The target is a GIY-YIG nuclease family protein from the PVC group, possibly a single domain of it: MARVSLSESISASDPRPAAYALLSASRQYIYKGACRNLKERLRDHQAGRCPKTRHRRPLELLHFEYCRDYSEALKMETFLKSGQGRKMLKSLLSE

The starting binder is a nanobody, numbered sequentially along its chain: DVQLVESGGGLVQPGGSLRLSCAASESIDRISSIAWYRQGPGEQRELVAVITSTGYTFYADSVKGRFTISRDNAKNMVYLLMSNLRPEDTAVYYCNRLAGDPWGQGTQVTVSS

Backbone model:
């Protein structure tokens, strides 16, 4: 069974704003957020500096979208939190 | 940044097939998700299909099993193959980055009744 390839690794330095989804260790919780710098924001989550995800670690990056600016990242975050966005994110888990 | 241009629309009979194309002005291998949307007469724009940079696909229930989204990163192209078309599929079709702005002109698909 092939897993999703992450050819765009989080280790790649890119200063663009982003919207993203993190999968909890239990695989029962998906956190959605937006940020001005994805790499730094993911480091905050992994270090336990984000209260909403602290007790859900370890976290896995399920999905992300680089955006032109922070306003676009906020719109994308709203989509990820919508019914259609949630449905799309859930489908990434099950196929 | 990246500009996306839709083409391939036209008039088809019910049950027919059509392939839409979305040409990117630059490489799309590092772009996250590309999506097709559609807007029918007097309706709100709705998401039709998504393809991620890793090749994963998602479809709206109304088109699942009939439409196929694909991408060719070498050609900077995203395609929507539409099969078994119905009059309800009549709409202007747009491609864009998922939840992105601004919208292009779109390409008209008309399925005659």
């Amino acid at each position: 069974m092939a897993r999703v390839s992450l050819s765009e690794s989080i280790s790649a330095s890119d200063p663009r704003p982003a919207a993203y989804a993190l999968l909890s260790a239990s695989r029962q919780y998906i956190y959605k957020g937006a940020c001005r710098n994805l790499k730094e924001r993911l480091r905050d989550h992994q270090a336990g500096r984000c209260p909403k995800t602290r007790h859900r670690r370890p976290l896995e990056l399920l999905h992300f979208e680089y955006c032109r600016d922070y306003s676009e990242a906020l719109k994308m975050e709203t989509f990820l939190k919508s019914g259609q966005g949630r449905k799309m994110l859930k489908s990434l888990l099950s196929e | 940044d990246v500009q996306l241009v839709e083409s391939g629309g036209g008039l088809v009979q019910p049950g027919g097939s059509l392939r839409l194309s979305c040409a990117a002005s630059e490489s799309i291998d590092r772009i996250s998700s590309i999506a097709w949307y559609r807007q029918g007469p007097g309706e709100q724009r709705e998401l039709v299909a998504v393809i991620t940079s890793t090749g994963y696909t998602f479809y709206a229930d109304s088109v699942k099993g009939r439409f196929t989204i694909s991408r060719d990163n070498a050609k900077n192209m995203v395609y929507l193959l539409m099969s078994n078309l119905r009059p309800e599929d009549t709409a202007v079709y747009y491609c864009n980055r998922l939840a992105g702005d601004p919208w292009g002109q779109g390409t008209q698909v008309t399925v005659s009744s």

All structures and effects on binding described here are computed estimates, untested by experiment.

The binder's Gly100, in CDR3, grazes the target's Glu72. Is a colleague right to expect G100R to bind more poorly than the template, the best design so far?

Yes, predicted binding is far weaker, and the mutant has no reliable pose. Arginine might seem a good partner for Glu72, but its long, positive side chain may crowd the site or be repelled by the target's nearby Arg68 and Lys75.

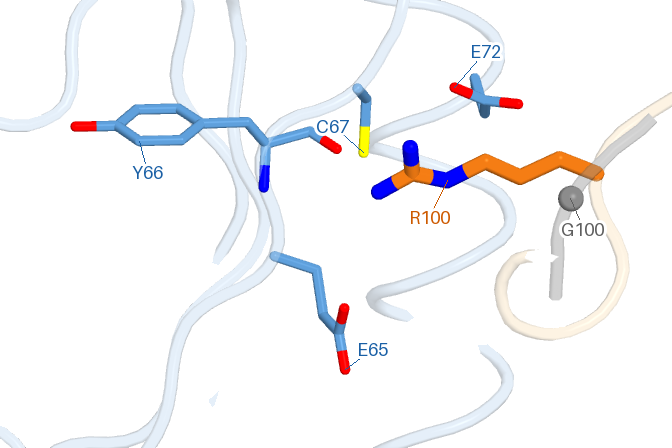
G100R overlaid on the template's pose near the target's Glu65, Tyr66 and Glu72, with the old residue gray, the new one orange and the target blue. Each close-up shows one of several predicted models, with close polar atoms joined by dashes; only those that persist from model to model count as bonds in the text.

In CDR3, Arg97 forms a salt bridge with the target's Glu72 while lying near the like-charged Arg68, and Leu98 rests against the target's Met76, Phe79 and Met88. Would R97Y with L98H make the complex more or less stable?

Much less stable, by prediction, with no convincing placement of the binder. The pair removes a favorable charge and puts a polar ring on a hydrophobic patch, and either could be responsible.

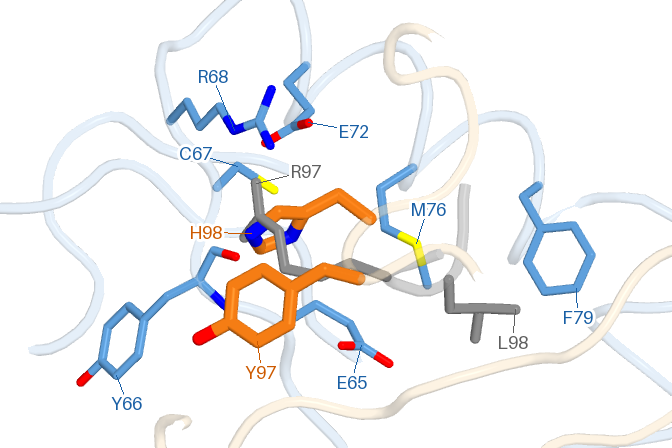
R97Y and L98H overlaid on the template's pose near the target's Arg68, Glu72, Met76 and Phe79.

Ile31 in CDR1 has no lasting contact with the target, while Leu98 sits on the hydrophobic patch. Is I31K with L98R a neutral change?

No, it is predicted to be highly detrimental, and the pose becomes uncertain. Burying arginine's charge among methionines and a phenylalanine is a plausible cause, though I31K may contribute.

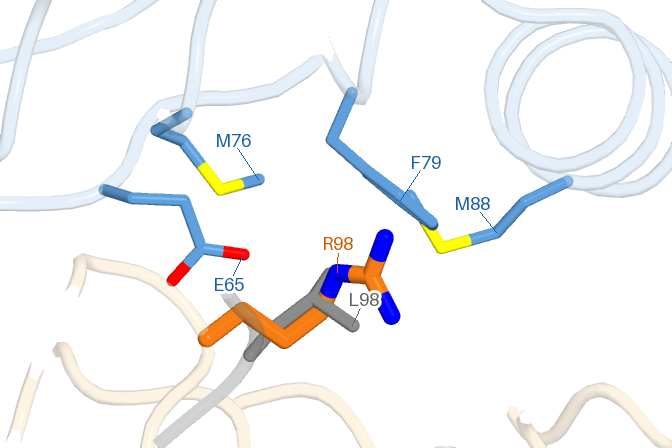
L98R overlaid on the template's pose beside the target's Met76, Phe79 and Met88.

Phe58 in CDR2 lies against the target's Lys87 and Met88. Is it true that F58A binds more poorly than the template?

Yes, modeled binding is weaker, and no dependable pose emerges. A methyl group probably cannot replace the ring's broad cover of the methionine and the lysine's hydrocarbon stem.

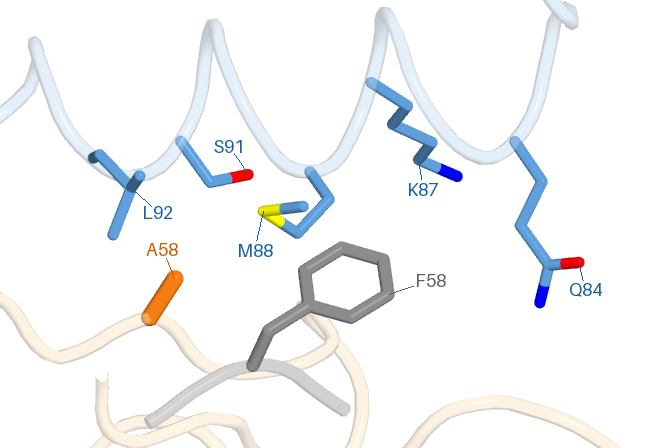
F58A beside the target's Lys87 and Met88.

Next to Gly100 in CDR3, Asp101 forms a salt bridge with the target's Lys75 and a backbone hydrogen bond to Arg68. What would G100H with D101Y do to the stability of the complex?

Computed stability falls, and the binder finds no clear position. Tyrosine cannot supply the negative charge that pairs with Lys75, which may explain the loss, but neither mutation is tested alone.

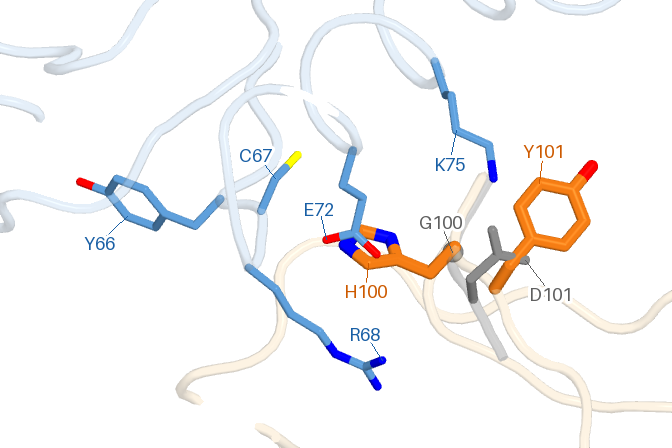
G100H and D101Y overlaid on the template's pose near the target's Arg68, Glu72 and Lys75.

Tyr56 in CDR2 hydrogen-bonds to the side chain and backbone of the target's Ser91 and packs against Ser91, Leu92 and Glu95. Gly100 only skims Glu72. Is Y56F with G100H neutral for binding?

Yes, the prediction is about unchanged. Phe56 keeps the packing without the hydrogen bonds, while His100 leans on Glu72 and hydrogen-bonds to it. A loss and a gain may cancel, or both may be small. Either way, position 100 can accommodate more than glycine.

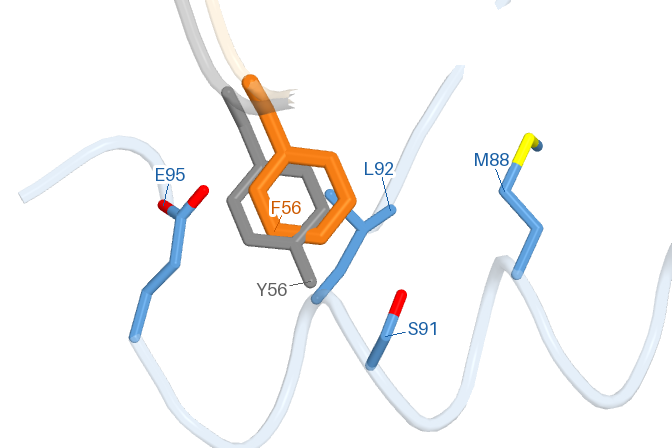
Y56F beside the target's Ser91, Leu92 and Glu95.

Y56N replaces that same tyrosine, on Ser91, Leu92 and Glu95, with a small amide. Would you agree with a colleague who expects poorer binding?

No, predicted binding is comparable. Asn56 touches only Leu92, and the binder's framework residue Leu47 gains a contact with the target's Gln84. The tyrosine's hydrogen bonds appear dispensable.

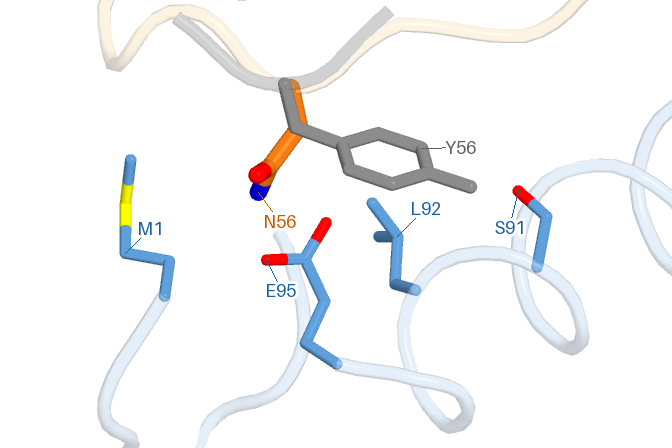
Y56N near the target's Ser91, Leu92 and Glu95.

Ala99 in CDR3 nestles against the target's Met76 and Phe79. With A99K, would the complex be more or less stable?

Far less stable in the model, which gives no trustworthy pose. A long, charged side chain probably fits badly against this nonpolar stretch of helix, with the target's Lys75 close by.

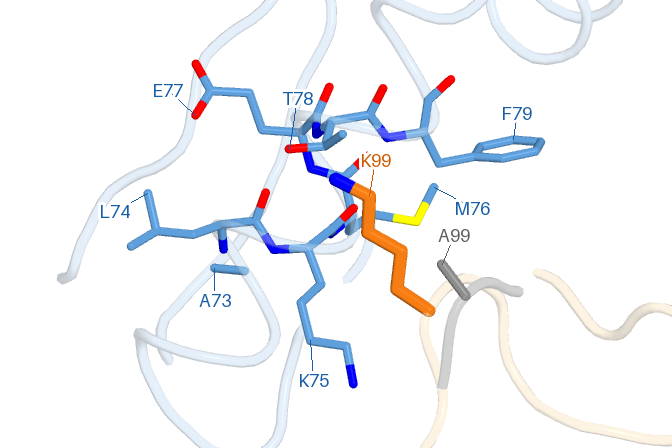
A99K overlaid on the template's pose near the target's Lys75, Met76 and Phe79.

Neither Asp29 nor Arg30 in CDR1 touches the target consistently. Does D29S with R30S leave binding as it is?

Yes, the pair is predicted to be neutral. Ser29 stays clear of the target and Ser30 just brushes its Arg16, so this part of the loop seems to contribute little directly.

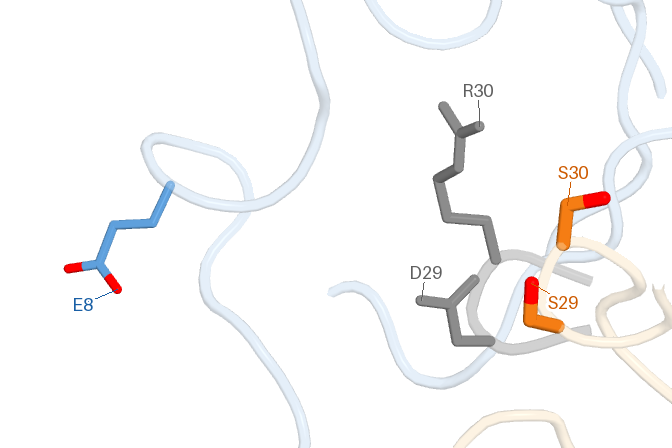
D29S and R30S with the target's Glu8.

Ser33 in CDR1 hydrogen-bonds to the target's Glu65 through both backbone and side chain. Is it fair to think that S33F weakens binding?

Yes, the predicted loss is large, and the pose is no longer well defined. Phenylalanine lacks the hydroxyl that bonds to the carboxylate, and its bulk may also push the backbone away from this strand residue.

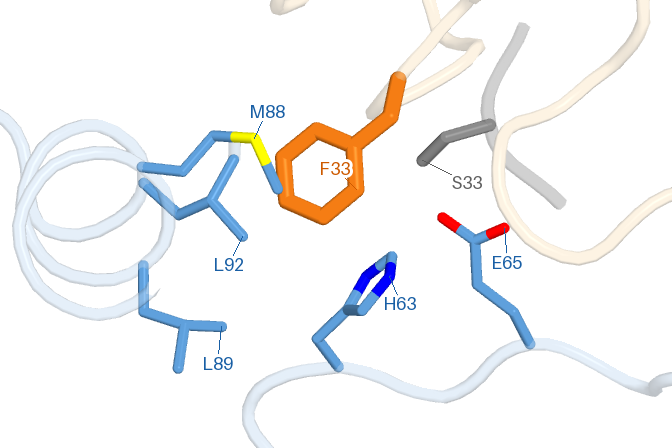
S33F near the target's His63, Glu65 and Met88.

If Y56L replaced the tyrosine that meets the target's Ser91, Leu92 and Glu95, would the complex gain or lose stability?

It is computed to be about equally stable. Leu56 keeps only the contact with Leu92. Phenylalanine and asparagine keep that contact too, which suggests that it is enough at this position.

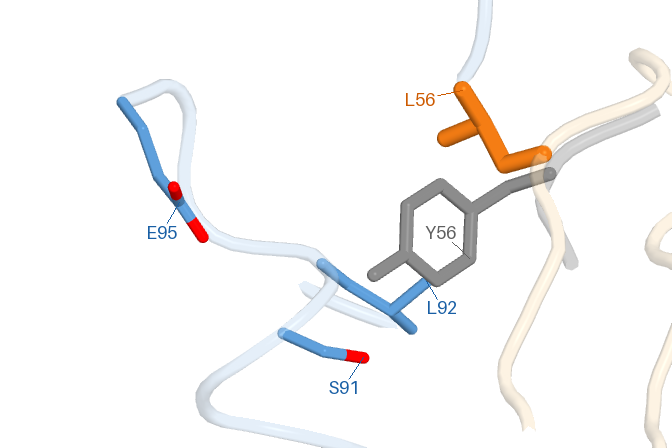
Y56L beside the target's Ser91, Leu92 and Glu95.

Leu98 fits against the target's Met76, Phe79 and Met88. Is L98Y alone a neutral change?

No, it is expected to be very detrimental, and the mutant cannot be placed with confidence. The patch seems to require leucine's shape as well as its nonpolar character, and a longer, rigid ring tipped with a hydroxyl offers a poor match.

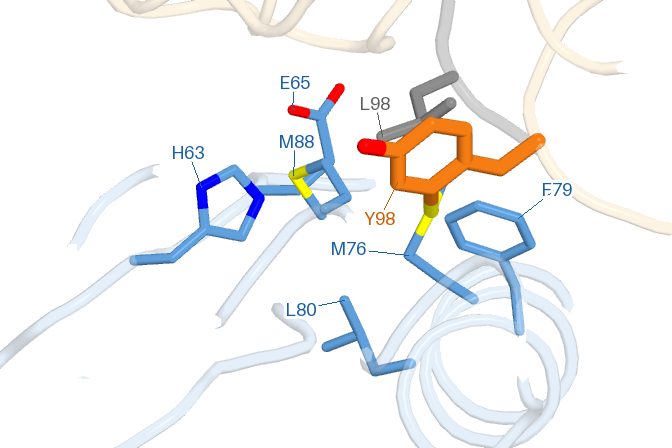
L98Y among the target's Met76, Phe79 and Met88.

Arg30 makes no stable contact, whereas Tyr56 bonds to the target's Ser91 and packs along the end of its helix. Is my colleague right that R30S with Y56H binds more poorly than the template?

No, it is predicted to bind more strongly, and this mutant becomes the template. His56 keeps the packing on Ser91, Leu92 and Glu95 and hydrogen-bonds to both Ser91 and Glu95, while Ser30 makes no steady contact. A compact ring that can both pack and bond is a plausible source of the gain, although Y56H is not tested apart from R30S.

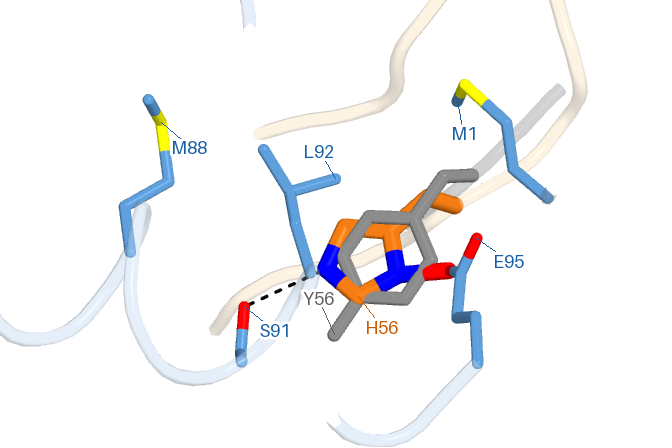
Y56H beside the target's Ser91, Leu92 and Glu95.

In this template, Ala99 rests on the target's Met76. Would A99V make the complex more or less stable?

About equally stable, according to the model, so alanine stays. Val99 touches the same methionine and gains no other partner. There seems to be room for a slightly larger nonpolar group, but no reward for it.

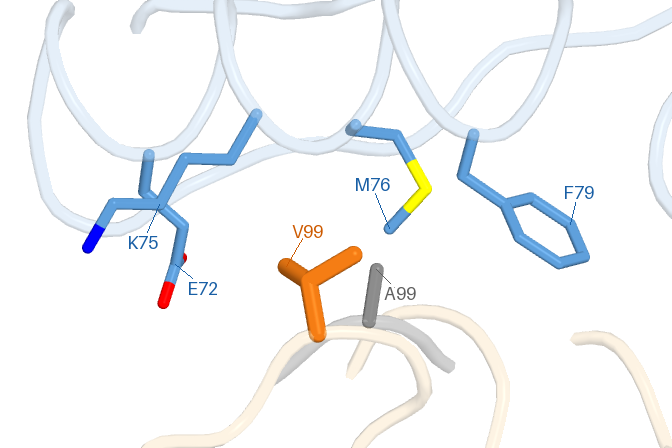
A99V near the target's Met76 and Phe79.

Ser32 in CDR1 makes glancing contact with the target's Phe64 and Glu65. Is S32G neutral as far as binding goes?

No, it is predicted to be beneficial, and it joins R30S and Y56H in the template. Gly32 only grazes Glu65, and the binder's Asp101 loses its backbone hydrogen bond to Arg68, so the contacts do not explain the gain. Glycine may let the loop settle more comfortably around Ser33.

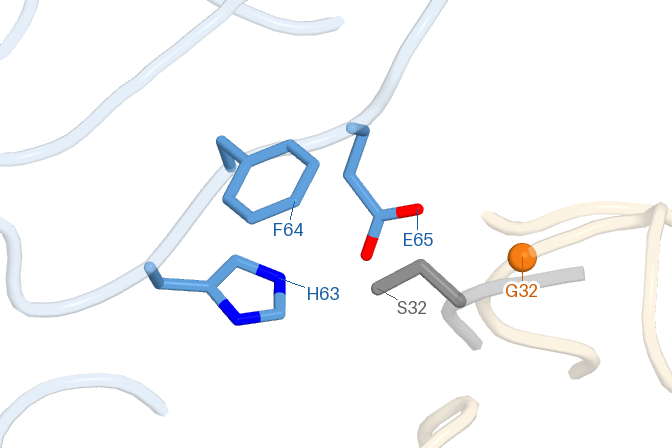
S32G beside the target's His63, Phe64 and Glu65.

Ser33 holds the target's Glu65 by side chain and backbone, and Phe58 covers Lys87 and Met88. Is it true that S33G with F58L binds more poorly than the template?

Yes, modeled binding is much weaker, and the binder shifts. Gly33 keeps only the backbone bond, and Leu58 reaches only Met88. The binder's Leu47 moves from Phe79 to Gln84, its Val50 leaves Met88, and its His56 loses the bond to Ser91. New links from the binder's Glu26 to Arg68 and Ser53 to Glu65 apparently cannot compensate. Trimming two anchors probably loosens the fit, though their shares of the loss are unknown.

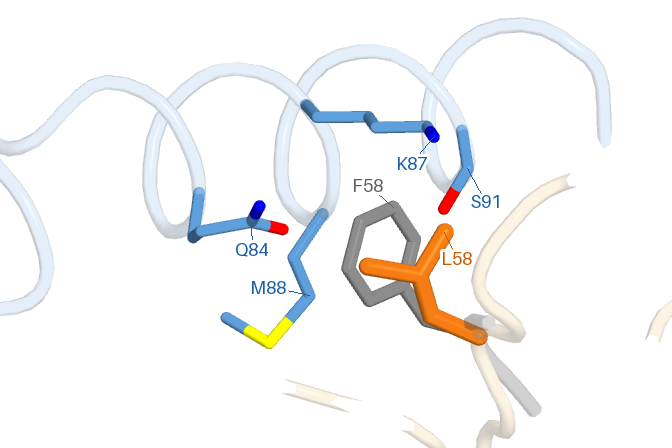
F58L near the target's Gln84, Lys87 and Met88.

With Ser33 bonded to the target's Glu65 and Leu98 on Met76, Phe79 and Met88, how would S33K with L98V affect the stability of the complex?

Predicted stability drops sharply, and no credible pose remains. Lysine may be too long for serine's place despite complementing Glu65 in charge, and valine may be too short to fill the patch. Either or both could be at fault.

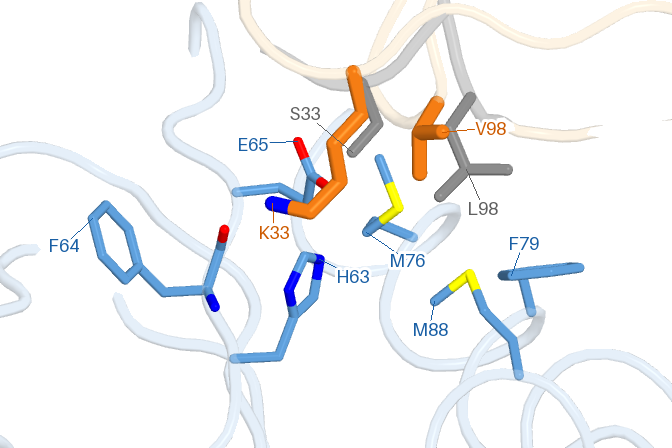
S33K and L98V overlaid on the template's pose near the target's Glu65, Met76, Phe79 and Met88.

The best design overall carries R30S, S32G and Y56H and is predicted to bind far better than the starting nanobody, with moderate confidence in its modeled interface: DVQLVESGGGLVQPGGSLRLSCAASESIDSIGSIAWYRQGPGEQRELVAVITSTGHTFYADSVKGRFTISRDNAKNMVYLLMSNLRPEDTAVYYCNRLAGDPWGQGTQVTVSS

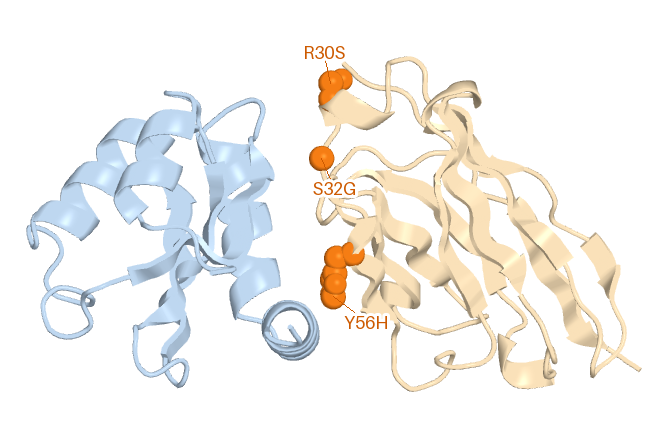
The final complex, with the target pale blue, the binder pale orange and the side chains that differ from the start as orange spheres.

So what does this target want from a binder?

The predictions favor close nonpolar packing on its helical patch of Met76, Phe79 and Met88. The binder supplies this with leucine at 98, a small residue such as alanine or valine at 99, and phenylalanine at 58, supported by Leu47 and Val50. Around the patch, the models retain a serine at 33 bonded to the target's Glu65, along with salt bridges from the binder's Arg97 to Glu72, Asp101 to Lys75 and Asp61 to Lys87. The final model also pairs the binder's Asp1 with Arg68 and rests its Thr52 on His63.

The edges allow more freedom. Position 56 accepts varied side chains that touch the target's Leu92, and fares best as histidine, in company with Ser30. Glycine is favored at 32. The predictions argue against long positive side chains at 99 or 100, bulk at 33 and a smaller residue at 58, and every mutant that replaces Leu98 fares far worse.